A tyrosine on a strand of the target, next to a loop histidine, marked the site addressed by this 117-residue nanobody (VHH). The target was a Cdc6 C-terminal domain-containing protein from a Candidatus Lokiarchaeota archaeon, possibly a single domain of it. All structures and binding changes described here were computed, and none was observed experimentally.

Target sequence: MPLQAQLTLLAIYLMSKYSNENFITSGDIYDIHLELTKKLTGVKELTKRRISDYINELTLAGIITANTRSMGHYGRTKIITLDVDIKLIERTLSQIKRFKMSDILNHKPIILQNNKVKVRNNVFKKLL

Starting nanobody: QVQLVESGGGLVQPGGSLRLSCAASRSISGVYYTGWYRQAPGKERESVASHFTRYPPKYADSVKGRFTISRDNAKNTVYLQMNSLKPEDTAVYYCTTASPSEPGDSWGQGTQVTVSS

Folding the sequences together gives this model.
């Protein structure tokens, strides 16, 4: 699995671990990807299209389900759920040797820390 | 698949109010999206109220300040409070929900709202 696919899976893992919700949006994955590019040395920022391609690969691998949904006035987004136990994902990610994964697996997403769901109320920016 | 049944429609004079109800056949506590759409004869179906549980509700510009979406999980019901009704609000109103455990959208059969003097 390419490093960027592993980091896309890491974004899904972190959101699943720390969110009180049982679903993830493609916007969440992109936002966490941006956090990881700033936290991890040598990680290139991907386009939204490239992130979507990795989401599709993880879907084909049976790790996630990703459905495009219309959310009325919020626009369209992909709704992502896990199809495997989160412990399997954690074990897979722990094998990445390029980074100190013990710290990274415990990184709480910034998008969850600042009440920014309420403050950032730019819902249309997150639905993509 | 959850089944949805809309009710509370009817004939009302301009300036009047109605509360639409959308009864679900199963618990809606896990529903992340609720919405109200309407369709007038000869027109495209349009979203009038939307609620993604993570965010504040959103409304079509034509209904802002007059319509309010809400839900009561204990009653498994979604509501649309419609105030200051206008003839232009005349349509069949549909509710919809989405949850992670139910990948397809769920839709009711609709309830007719007619605003006429």
């Amino acid at each position: 699995m390419p490093l960027q696919a592993q980091l896309t899976l890491l974004a899904i893992y972190l959101m699943s671990k720390y969110s009180n919700e049982n679903f993830i949006t493609s916007g969440d994955i992109y936002d966490i990807h941006l956090e990881l590019t700033k936290k991890l040395t040598g990680v290139k920022e991907l386009t939204k299209r490239r992130i979507s391609d990795y989401i599709n690969e993880l879907t084909l691998a049976g790790i996630i389900t990703a459905n495009t949904r219309s959310m009325g006035h919020y626009g369209r987004t992909k709704i992502i759920t896990l199809d495997v136990d989160i412990k399997l994902i954690e074990r897979t990610l722990s094998q990445i040797k390029r980074f100190k994964m013990s710290d990274i697996l415990n990184h709480k997403p910034i998008i969850l820390q600042n009440n920014k769901v309420k403050v950032r109320n730019n819902v249309f920016k997150k639905l993509l | 698949q959850v089944q949805l049944v809309e009710s509370g429609g009817g004939l009302v004079q301009p300036g009047g109010s109605l509360r639409l109800s959308c009864a679900a056949s199963r618990s809606i506590s896990g529903v992340y999206y609720t919405g109200w759409y309407r369709q007038a004869p000869g027109k495209e179906r349009e979203s009038v109220a939307s609620h993604f549980t993570r965010y504040p509700p959103k409304y079509a510009d034509s209904v802002k300040g007059r319509f309010t979406i809400s839900r009561d999980n204990a009653k498994n019901t979604v509501y649309l409070q419609m105030n200051s009704l206008k003839p232009e609000d005349t349509a069949v109103y549909y509710c919809t929900t989405a949850s992670p455990s139910e990948p397809g959208d769920s839709w009711g059969q609709g309830t007719q709202v007619t605003v006429s003097s």

Residues were numbered sequentially along each chain, without an antibody numbering scheme. In the starting design, the binder's CDR2 and nearby framework gathered around target H73 and Y74. Binder Y32, Y33 and F52 covered a largely nonpolar patch that included target F23 and M71. Salt bridges joined binder R54 to target E21 and D28, and binder D105 to target R69. Each variant was compared with the parent sequence, meaning the best design up to that point.

## Variant 1: positions 32 and 54

Mutating Y to F at position 32 in CDR1 and R to L at position 54 in CDR2 greatly reduced predicted binding. Binder Y32 had rested against target F23, M71 and I79 and hydrogen-bonded to R69, while binder R54 had paired with two acidic side chains. The variant could not be placed reliably on the target. It lacked both a hydroxyl and a positive charge, and their contributions could not be separated.

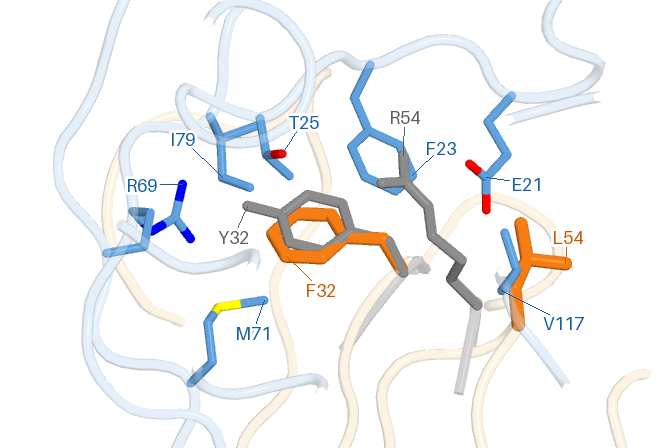
Y to F at position 32 and R to L at position 54, laid onto the earlier pose near target E21, F23 and R69, with old side chains gray, new ones orange and target residues blue. These views use one predicted model apiece and draw its polar contacts as dashes; the description keeps to bonds found in a majority of the models.

## Variant 2: position 52

With F to R at position 52 in CDR2, predicted binding was sharply reduced. The phenylalanine had lain against target F23, T25 and Y74, with a backbone hydrogen bond to Y74. No dependable binding mode emerged for the variant, probably because a charged group fitted poorly between aromatic rings.

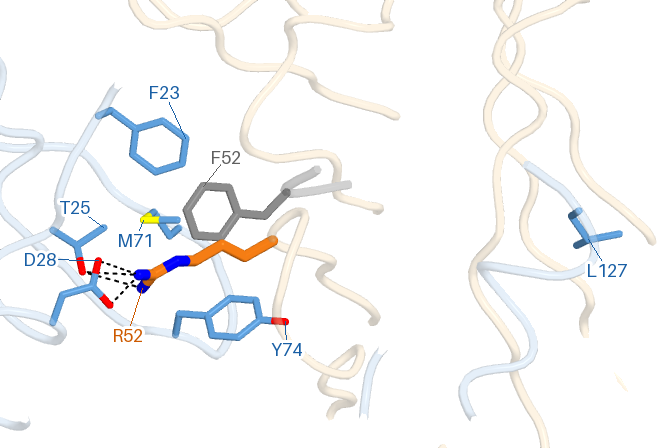
F to R at position 52, with target F23, T25 and Y74.

## Variant 3: position 54

R to M at position 54 greatly reduced predicted binding and left the binder's placement uncertain. Methionine is long and flexible like arginine, but it cannot form salt bridges with target E21 and D28. This single mutation suggested that the site needed arginine's charged end, and that reach alone was insufficient.

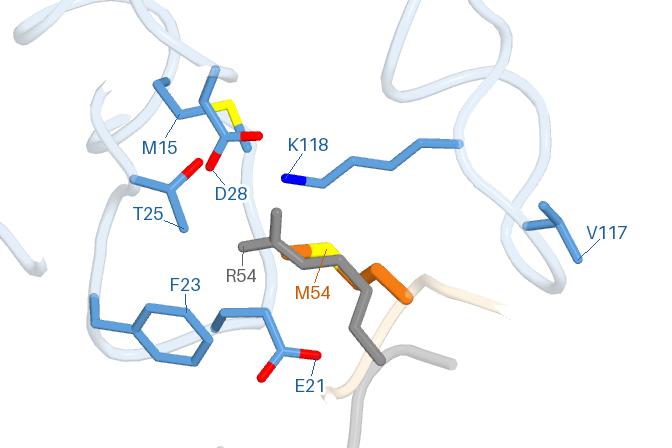
R to M at position 54, with target M15, E21 and D28.

## Variant 4: positions 32 and 52

Predicted binding was improved by Y to R at position 32 together with F to L at position 52, and this variant became the parent sequence. The binder shifted on the target. R32 gave up the tyrosine's contacts with target M71, I79 and R69, lay along E21 and F23, formed salt bridges with E21 and D28, and made a backbone hydrogen bond to N22. Binder L52 kept the contacts with target F23 and Y74 but lost T25.

Elsewhere, binder G30 gained a backbone hydrogen bond to target N22, and binder Y33 reached target F23 and the G72 backbone. Binder S50 lost its backbone bond to target Y74, and binder Y55 left target V117 and V123. A second arginine at the acidic pair was a plausible source of the gain, although neither mutation was tested alone.

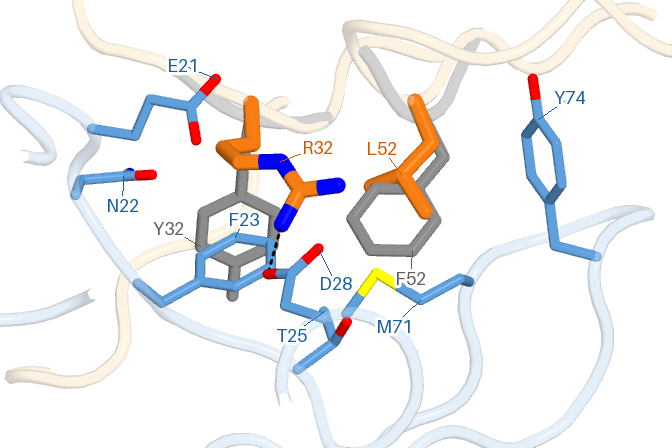
Y to R at position 32 and F to L at position 52, with the old binder laid onto the new pose near target E21, F23, D28 and Y74.

## Variant 5: position 99

S to A at position 99 in CDR3 left predicted binding essentially unchanged, and the parent sequence was kept. The serine had made a backbone hydrogen bond to target R69, whereas alanine had no persistent contact. Binder A98 and P100 also lost touch with target N22, and binder Y33 with the G72 backbone. These contacts apparently contributed little.

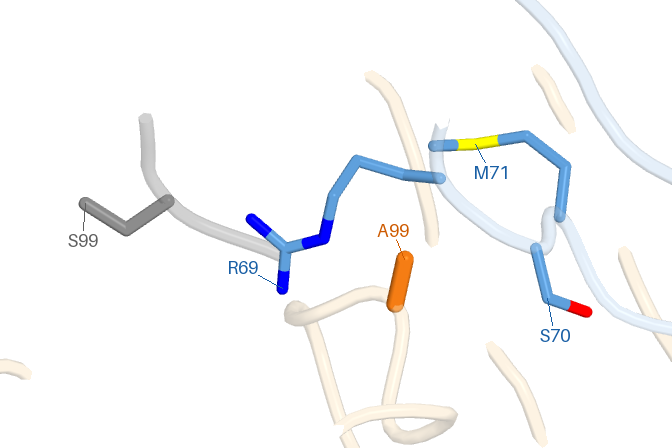
S to A at position 99, with the old binder laid onto the new pose near target R69, S70 and M71.

## Variant 6: positions 31 and 54

Combining V to A at position 31 in CDR1 with R to G at position 54 reduced predicted binding by a large margin. The valine had only grazed target N22, and alanine made no lasting contact. Glycine lost both salt bridges and merely brushed target N115. New hydrogen bonds from binder Y55 to target D28 and D31 did not compensate, and binder G30 and R32 lost their backbone bonds to target N22. Given variant 3, removal of R54 was the likelier cause, even with R32 present.

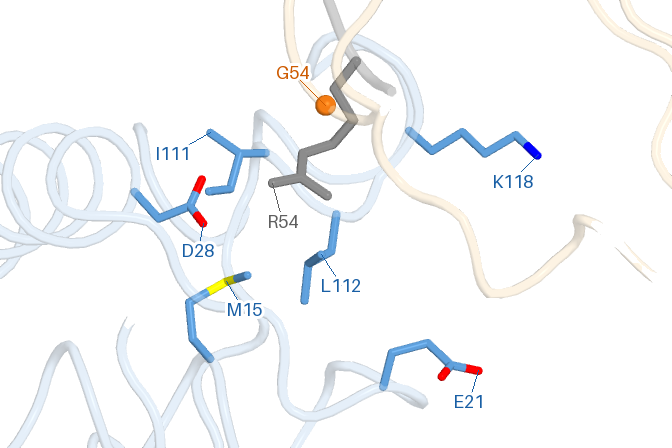
R to G at position 54, with target E21, D28 and L112.

## Variant 7: positions 32 and 55

Predicted binding was greatly reduced by R to H at position 32 with Y to I at position 55 in CDR2. Binder R32 had bridged to target E21 and D28, and binder Y55 had leaned on target Y74 and R120. The variant found no reliable placement. Histidine is shorter than arginine and mostly neutral, and isoleucine lacks a flat ring, so either mutation could have been responsible.

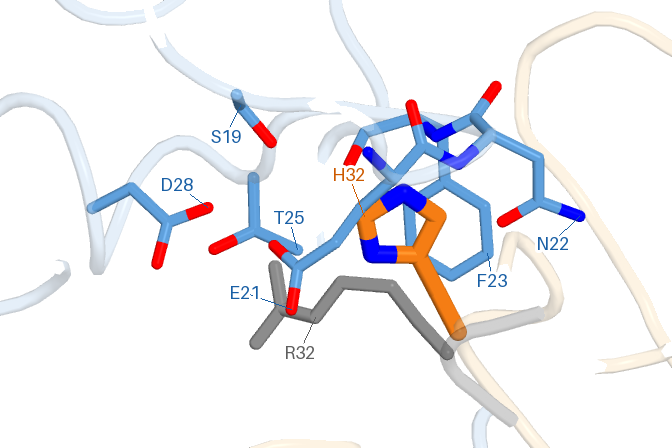
R to H at position 32, laid onto the earlier pose near target E21, F23 and D28.

## Variant 8: position 100

After P to L at position 100 in CDR3, predicted binding was about the same, and the mutation was not retained. Proline had touched target N22, F23 and T81, while leucine held no consistent contact. This part of the loop therefore seemed to add little.

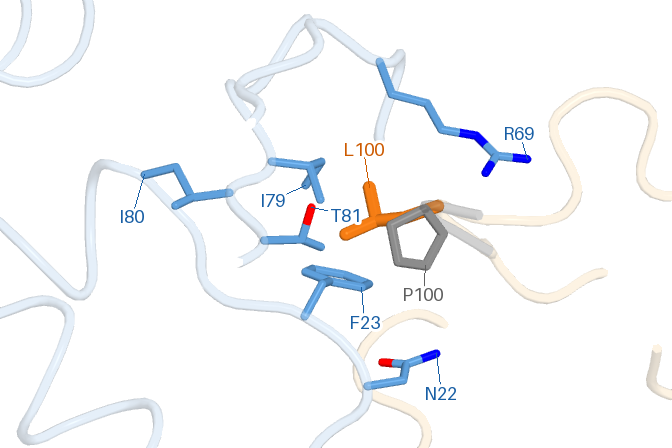
P to L at position 100, with target N22, F23 and T81.

## Variant 9: position 30

G to R at position 30 in CDR1 made no appreciable difference to predicted binding, so the parent sequence stood. The backbone hydrogen bond to target N22 survived, and the new side chain lay against target N20 and E21 without forming a salt bridge. Binder Y55 gained a hydrogen bond to target D28, while binder Y33 and S50 lost packing against target F23 and H73, respectively. Extra positive charge near the acidic pair was evidently not enough in itself.

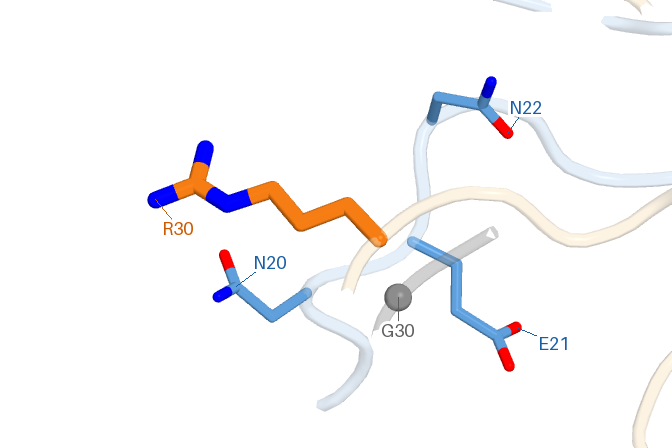
G to R at position 30, with target N20, E21 and N22.

## Variant 10: positions 54 and 105

R to E at position 54 and D to Y at position 105 in CDR3 together reduced predicted binding severely, and no trustworthy complex was obtained. Glutamate would be expected to repel target E21 and D28, and tyrosine could not replace the salt bridge from binder D105 to target R69. The charge reversal could have sufficed, so the importance of D105 remained unresolved.

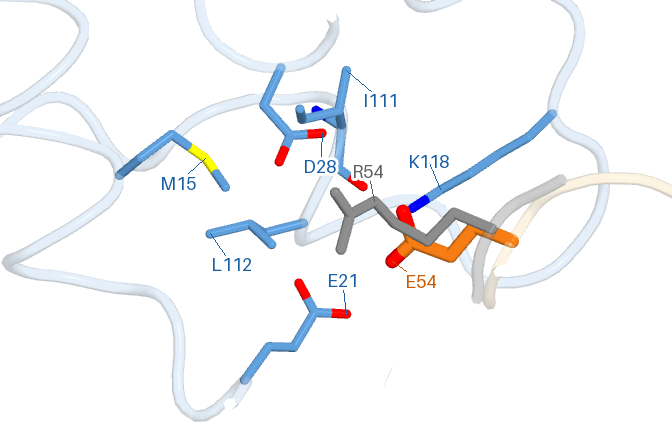
R to E at position 54, laid onto the earlier pose near target E21 and D28.

## Variant 11: position 55

Y to H at position 55 improved predicted binding and was carried into the parent sequence. Tyrosine had contacted target Y74 and R120, whereas histidine contacted only Y74. A smaller, more polar ring may have fitted better beside the target tyrosine, but no new contact accounted for the gain.

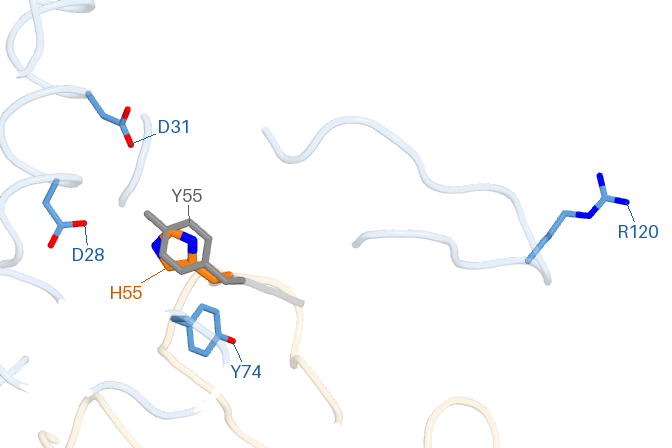
Y to H at position 55, with target Y74 and R120.

## Variant 12: position 57

Predicted binding was reduced by P to V at position 57 in CDR2. Both residues made only marginal contact with target Y74. Binder Y33, Y37 and S50 gained interactions with target G72 or Y74, and S50 lost its packing against target H73. These changes did not explain the decline. Proline may have helped hold CDR2 in shape by restricting its backbone.

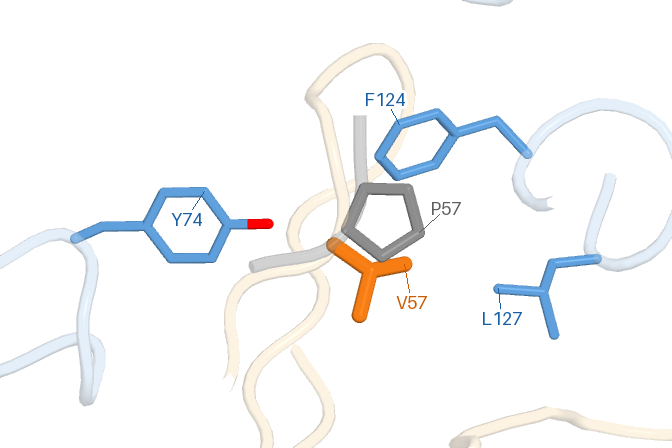
P to V at position 57, with target Y74, F124 and L127.

## Variant 13: positions 29 and 54

S to Y at position 29 in CDR1, paired with R to Q at position 54, greatly reduced predicted binding and gave no settled binding mode. Binder S29 had made no regular contact, while R54 had held its salt bridges and touched target L112. Glutamine can donate hydrogen bonds but has no charge, which again pointed to position 54, although an effect of the bulky tyrosine was not excluded.

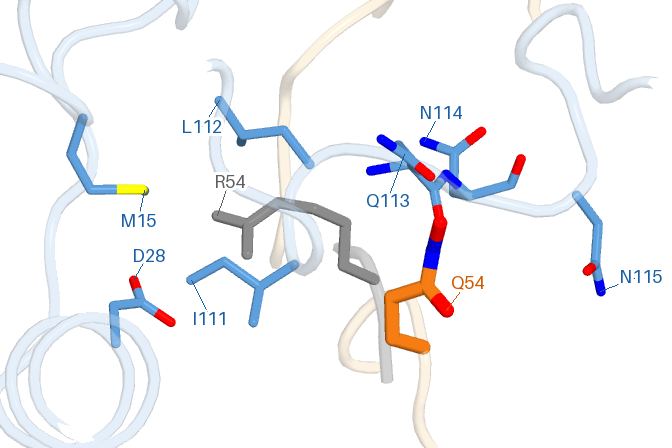
R to Q at position 54, with target M15, D28 and L112.

## Variant 14: position 33

With Y to F at position 33 in CDR1, predicted binding was effectively unchanged, and tyrosine was kept. Phenylalanine lost the hydrogen bond to the target G72 backbone, stayed against M71 and added contact with Y74. The hydroxyl thus appeared dispensable.

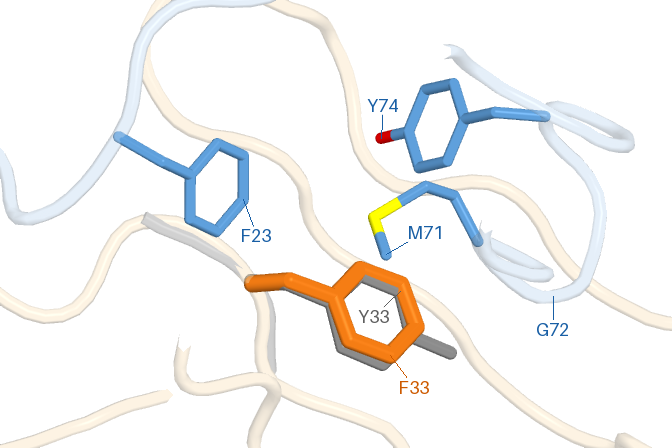
Y to F at position 33, with target M71, G72 and Y74.

## Variant 15: position 33

Y to S at position 33 greatly reduced predicted binding, and the complex could not be modelled with confidence. Serine retained a hydroxyl but was probably too small to cover target M71 or reach G72. Together with variant 14, this suggested that the ring was the useful part of the tyrosine.

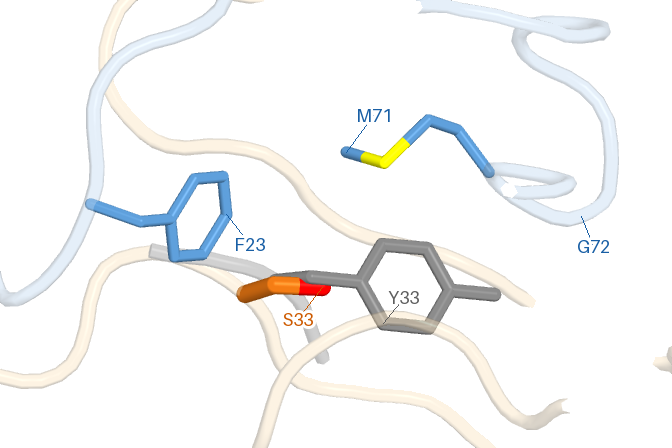
Y to S at position 33, with target F23, M71 and G72.

## Variant 16: positions 30 and 32

A large reduction in predicted binding followed G to A at position 30 with R to I at position 32. The binder moved, and A30 lacked the backbone bond to target N22. Binder I32 settled against target F23 and I79, without the salt bridges to E21 and D28. Binder T53 and R54 moved onto target F23, losing their respective contacts with target E21 and L112, while binder L52 left F23. Because position 30 had tolerated arginine, loss of R32 was the more probable cause.

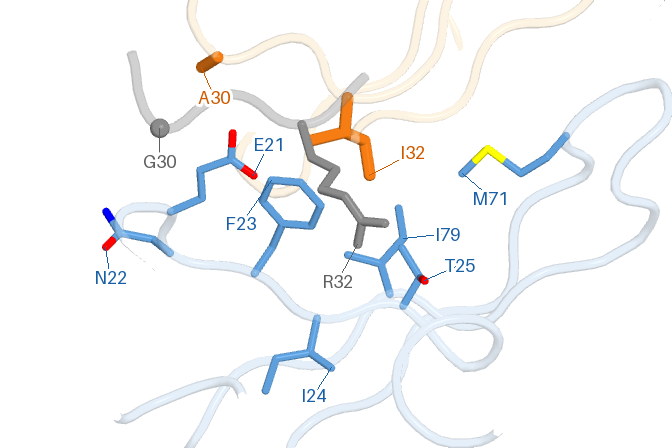
G to A at position 30 and R to I at position 32, with target E21, N22, F23 and I79.

## Variant 17: position 104

G to E at position 104 in CDR3 improved predicted binding, and the variant became the parent sequence. Like glycine, glutamate only skimmed target R69, and it formed no salt bridge. Longer-range attraction to that arginine or a less flexible loop might have helped, but the contacts did not establish a reason.

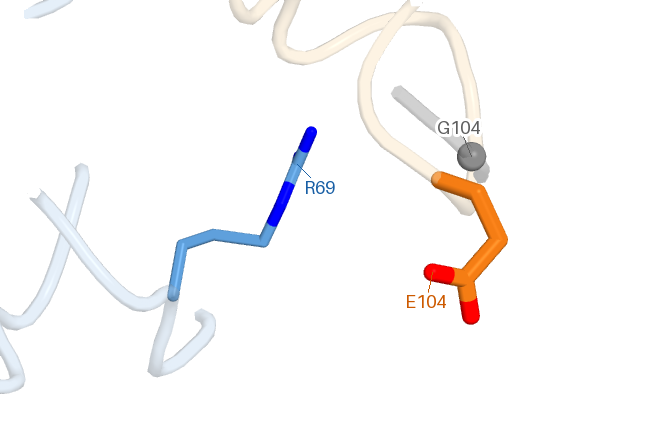
G to E at position 104, with target R69.

## The resulting design

Variant 17 was the best design overall. It carried Y to R at position 32, F to L at position 52, Y to H at position 55 and G to E at position 104. Its predicted binding was greatly improved over the start, and its interface was modelled with confidence.

Final nanobody: QVQLVESGGGLVQPGGSLRLSCAASRSISGVRYTGWYRQAPGKERESVASHLTRHPPKYADSVKGRFTISRDNAKNTVYLQMNSLKPEDTAVYYCTTASPSEPEDSWGQGTQVTVSS

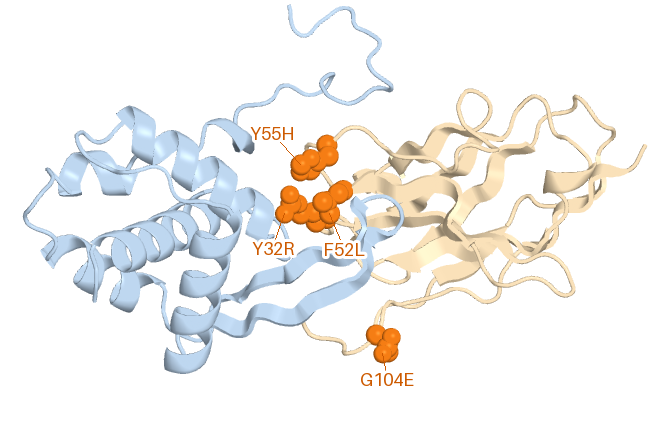
The whole final complex, with the target pale blue, the binder pale orange and side chains that differ from the start shown as orange spheres.

## What the predictions favored

The predictions favored arginines at binder positions 54 and 32, both paired with target E21 and D28. Every variant lacking R54 had greatly reduced predicted binding. The case for R32 was less direct, since that position was always mutated alongside another.

The nonpolar patch suited an aromatic ring at binder position 33, against target M71, and a hydrophobic side chain at position 52, between target F23 and Y74. Near Y74, histidine was preferred to tyrosine at binder position 55, and proline to valine at position 57. Binder S47, S50, P56, K58 and A60 held target H73 and Y74 in both the starting and final designs, but were never mutated. Near target R69, glutamate was favored over glycine at binder position 104, beside the retained D105 salt bridge. Binder positions 30, 99 and 100 tolerated the single mutations tried.

The changes to avoid, according to the predictions, were a neutral or acidic residue at binder position 54, arginine at 52, a small polar residue at 33 and, probably, loss of the positive charge at 32.